# Recognizing the strand edge of a DUF7508 domain

The target is a DUF7508 domain-containing protein from a Candidatus Bathyarchaeota archaeon: MVLVIKTLKTYTKEIVGKETNNFGCYELLATTVNVHYIGEGKVRDQLLSHFNGGNAPCPGTKFYRVEYTGSKEKAVQKQNALLKAYEKKYGRLPKYNQKKHA

The starting design is a 74-residue minibinder: MSEEELREIEQEMEELLTELADAAMQNGAHIEITLNEEERAVTITITRNNGTTTYRFRYTRRDLRRLRRLIRRL

The site centers on the target's strand from I5 to T10, with V4, T31 to V33, K62 and F63 nearby. The binder's first strand pairs with it through backbone hydrogen bonds, while its first helix lies against the neighboring surface.

All structures here, and all gains, losses and neutral effects, are computational estimates rather than measurements. Each variant carries swaps in the binder and is compared with the parent, the best design so far.

## The paired strand and its flanks

The first variant combines E to L at position 14, E to A at 32 and L to V at 35. In the parent, E14 touches the target's T31 and V33, E32 rests against its K9, and L35 pairs with its K6 backbone. The predicted result is a large regression. No reliable pose emerges, and no single swap can be blamed.

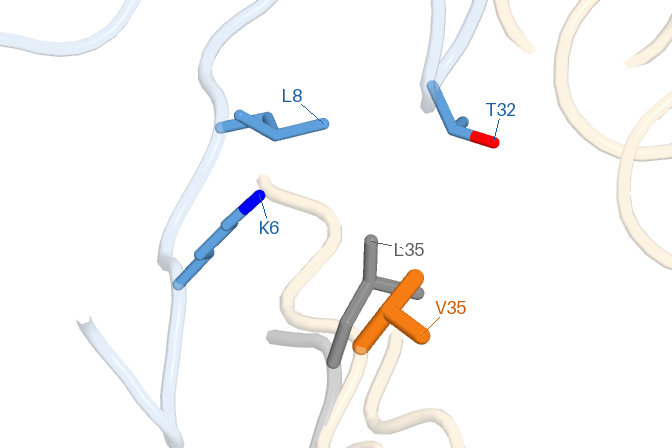
L to V at 35, overlaid on the parent's pose near target K6, L8 and T32, with the old side chain gray, the new orange and target residues blue. Here and below, any dashes link polar atoms that lie close in one sampled model; the text follows the consensus of the predictions, so the two can differ.

E to K at position 37 alters a loop residue whose backbone bonds to the target's V4. The change decreases predicted affinity. The bond survives, so charge may be responsible: the target strand is already rich in lysine.

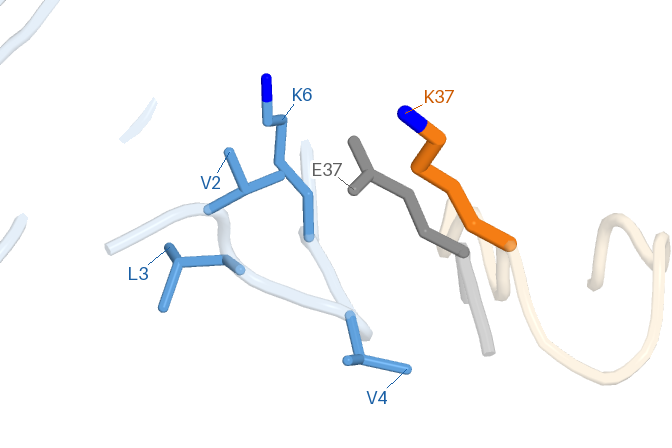
E to K at 37, with target V2, L3, V4 and K6.

I to V at position 31 shortens a strand residue whose backbone makes hydrogen bonds to the target's T10. Predicted affinity is gained, and this variant becomes the parent. Valine keeps the backbone pairing and now packs against T10, suggesting that the smaller branched side chain fits more closely.

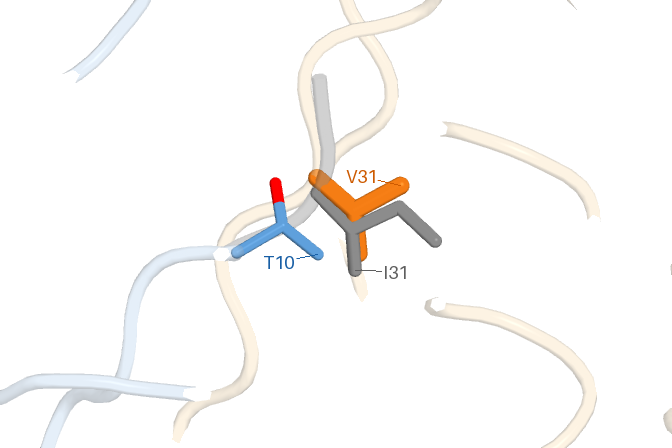
I to V at 31, with target T10.

E to K at position 32 reverses the charge lying against the target's K9. The variant is a computed regression. Its lysine contacts the target's T7 instead, plausibly because like charges repel.

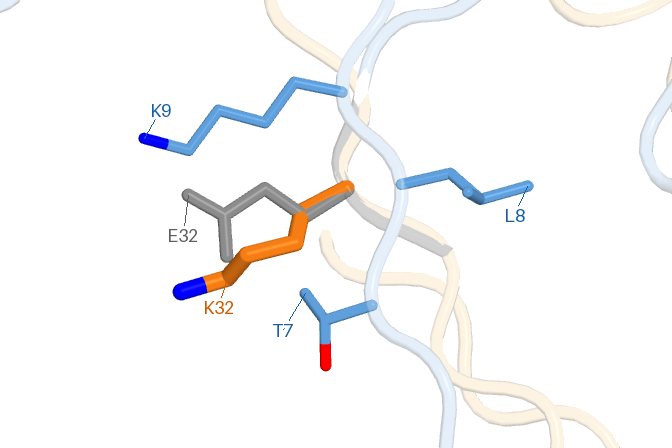
E to K at 32, with target T7, L8 and K9.

## The helix face and the strand's ends

A to L at position 21 accompanies E to I at 37. The helix alanine sits against the target's F63, and the glutamate pairs with its V4. Together the swaps sharply decrease predicted affinity, leaving no dependable pose. Leucine may crowd F63, though its effect is not isolated.

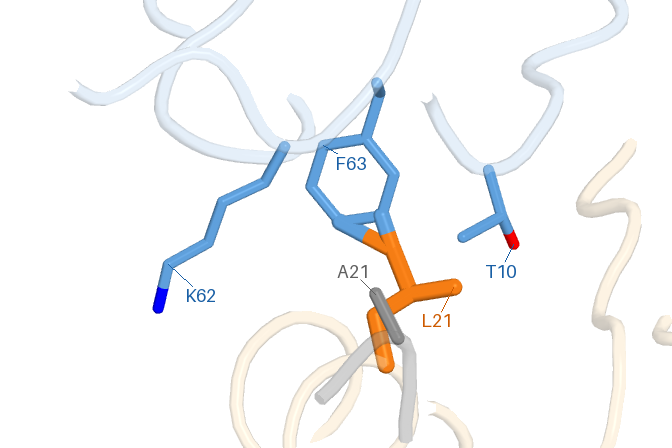
A to L at 21, with target T10, K62 and F63.

L to F at position 17 comes with E to D at 37, at residues that contact the target's T32 and V4, respectively. Modelled affinity is gained, and both swaps carry forward. Both contacts persist, while the binder's E14 loses hold of the target's T31, so the contacts do not explain the gain.

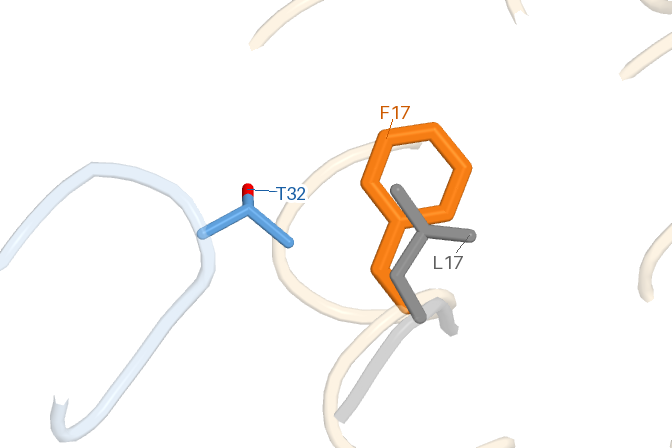
L to F at 17, with target T32.

The next variant has T to D at position 18, A to V at 23 and E to R at 38. T18 grazes the target's A30, T31 and F63, A23 has no lasting partner, and E38 brushes the target's V4. The prediction is a regression. D18 forms a salt bridge with the target's K62, while the other positions gain nothing. Any benefit from the bridge is apparently outweighed.

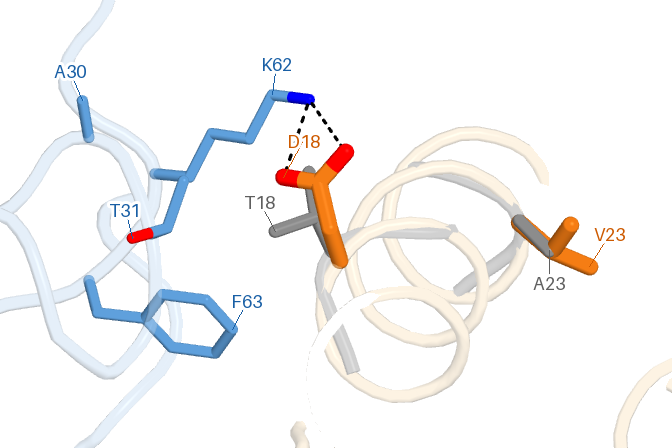
T to D at 18 and A to V at 23, with target A30, T31, K62 and F63.

T to D at position 18 returns with H to G at 30 and L to F at 35. T18 makes only glancing contacts, H30 lies against the target's K9 and I15, and L35 pairs with its K6. These changes increase predicted affinity and define the new parent. D18 again bridges to the target's K62, and G30 makes little contact. F35 keeps its pairing and adds packing against the target's L8 and T32. The ring plausibly fills space that leucine leaves open, but the swaps share the credit.

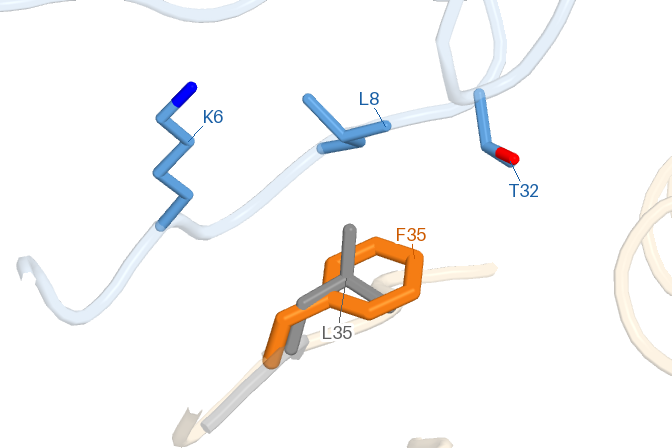
L to F at 35, with target K6, L8 and T32.

## The surface around target L8 and F63

E to I at position 14, A to S at 21 and F to S at 35 replace residues packed against the target's V33, F63, and L8 and T32, respectively. Much predicted affinity is lost, and the pose becomes uncertain. Placing serines at two nonpolar contacts is a possible cause.

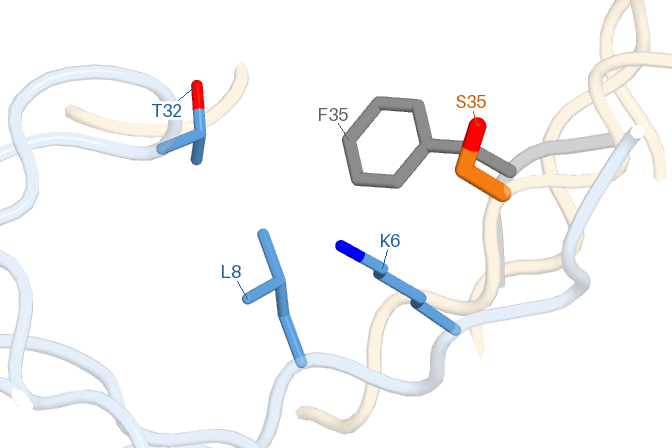
F to S at 35, with target K6, L8 and T32.

Another variant joins E to H at position 14, G to S at 30 and F to E at 35. E14 touches the target's V33, G30 skims its T10 and I15, and F35 covers its L8 and T32. This is a large computed regression. H14 retains V33, S30 meets T10, and the binder's D18 gains hydrogen bonds to T32. However, E35 keeps only its backbone pairing, and the binder's V31 and I33 lose their packing. A charge beside the target's L8 probably fits poorly.

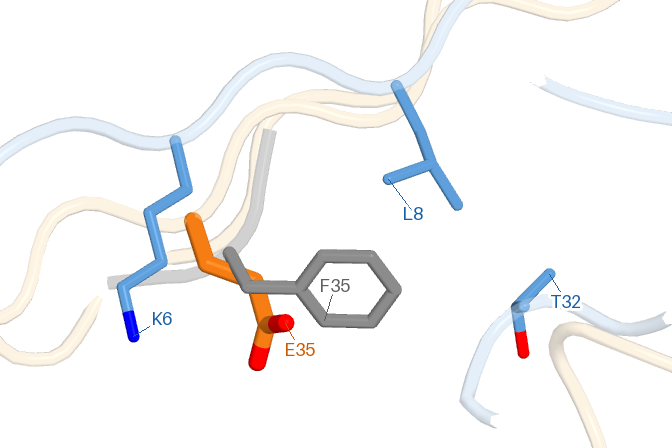
F to E at 35, with target K6, L8 and T32.

F to Q at position 35, made alone, replaces the ring lying against the target's L8 and T32. The swap greatly decreases predicted affinity. Glutamine preserves the backbone bond to the target's K6 but loses both side-chain contacts. Strand pairing therefore seems insufficient without nonpolar packing here.

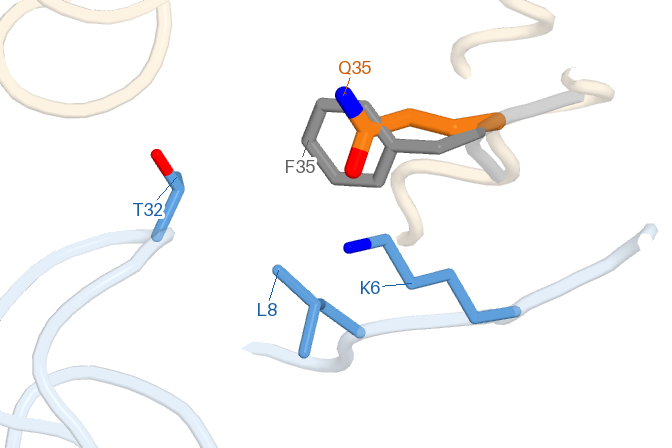
F to Q at 35, with target K6, L8 and T32.

I to M at position 33, F to M at 35 and T to A at 47 come together. I33 pairs with the target's L8 and touches its F63, F35 packs against L8 and T32, and T47 grazes the target's K18. Modelled affinity is lost by a wide margin, with no trustworthy pose. Methionines are nonpolar too, so shape or rigidity may also matter.

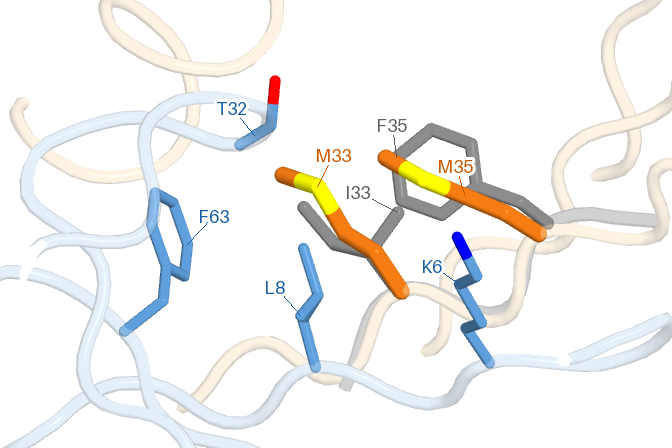
F to M at 35 and I to M at 33, with target K6, L8, T32 and F63.

## The interface rim

E to L at position 32 and N to R at 36 replace residues touching the target's K9 and I5, respectively. The predicted result is a regression. L32 shifts to the target's T7, as lysine does, and R36 finds no stable partner. Losing the acid beside K9 may again contribute.

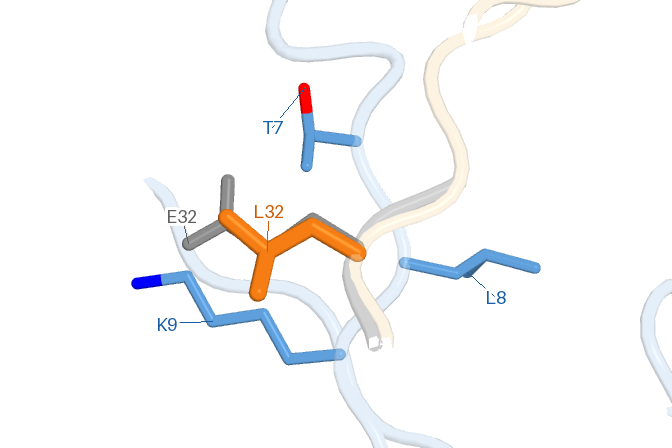
E to L at 32, with target T7, L8 and K9.

M to H at position 25 accompanies D to V at 37. M25 rests on the target's T12, while D37 now only brushes its L3 and V4. The pair strongly decreases predicted affinity. H25 scarcely reaches T12, although V37 both pairs and packs with V4. Lost methionine packing or lost negative charge could account for the drop.

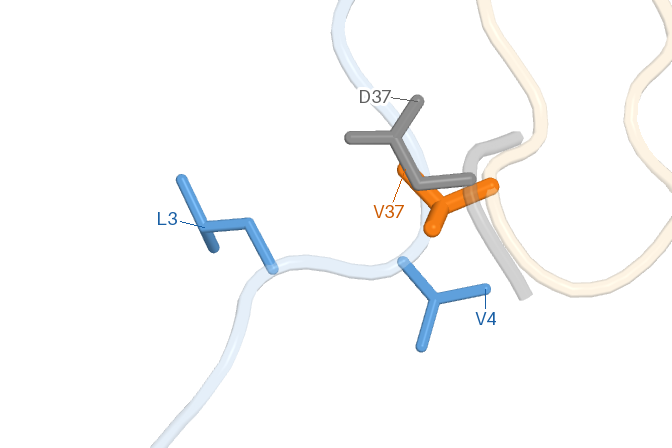
D to V at 37, with target L3 and V4.

## Where helix and strand meet the target

E to H at position 14 is combined with F to L at 17, a reversion, and I to L at 33. E14 touches the target's V33, F17 its T32, and I33 its L8 backbone and F63. Predicted affinity is gained, and all three carry forward. H14 keeps V33 and, along with the binder's D18, now packs and hydrogen-bonds with the target's T32. L33 preserves isoleucine's contacts, while L17 makes only light ones. The polar network may explain the gain, although H14 also appears in the unfavorable variant carrying E35.

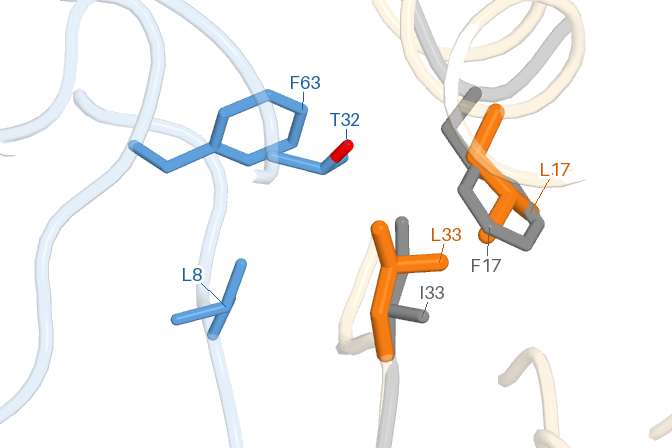
I to L at 33 and F to L at 17, with target L8, T32 and F63.

A to I at position 21, V to Q at 31 and T to S at 34 alter residues that meet the target's F63, T10 and T7, respectively, the last through a hydrogen bond. Much computed affinity is lost, and no convincing pose remains. Crowding at F63 or poorer packing at T10 is plausible, but the swaps cannot be separated.

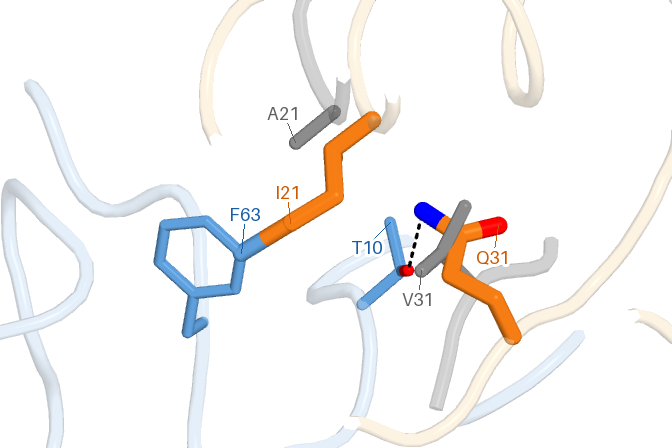
V to Q at 31 and A to I at 21, with target T10 and F63.

## What the site favors

The best design is the last parent, which has a confidently modelled interface and is predicted to bind far better than the start: MSEEELREIEQEMHELLDELADAAMQNGAGVELTFNDEERAVTITITRNNGTTTYRFRYTRRDLRRLRRLIRRL

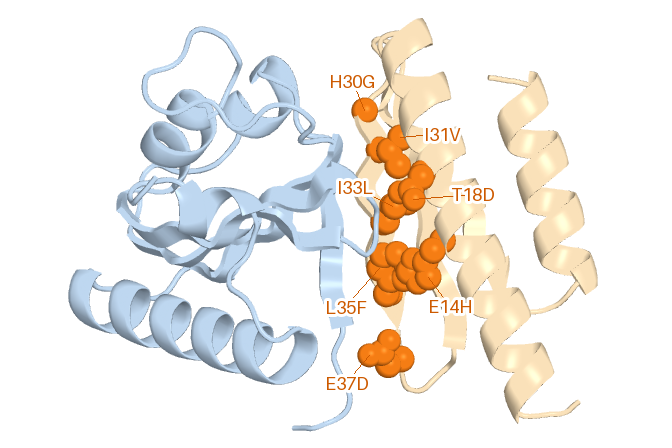
The final complex, with the target pale blue, the binder pale orange and side chains that differ from the start as orange spheres.

The predictions favor a binder strand whose positions 31, 33 and 35 pair with the target's T10, L8 and K6 and carry nonpolar side chains. These are a compact valine against T10, leucine or isoleucine against F63, and phenylalanine against L8. Between them, the binder's E32 lies beside the target's K9 and its T34 hydrogen-bonds to T7.

On the binder's helix, the favored design has H14 and D18 bonding to the target's T32, a small A21 against F63, and D22 forming a salt bridge with K62.

Single swaps argue against glutamine at binder position 35 and lysine at 32 or 37, where acids are favored. Other polar residues at 35 and any replacement of A21 also look risky, though that evidence comes only from combined swaps.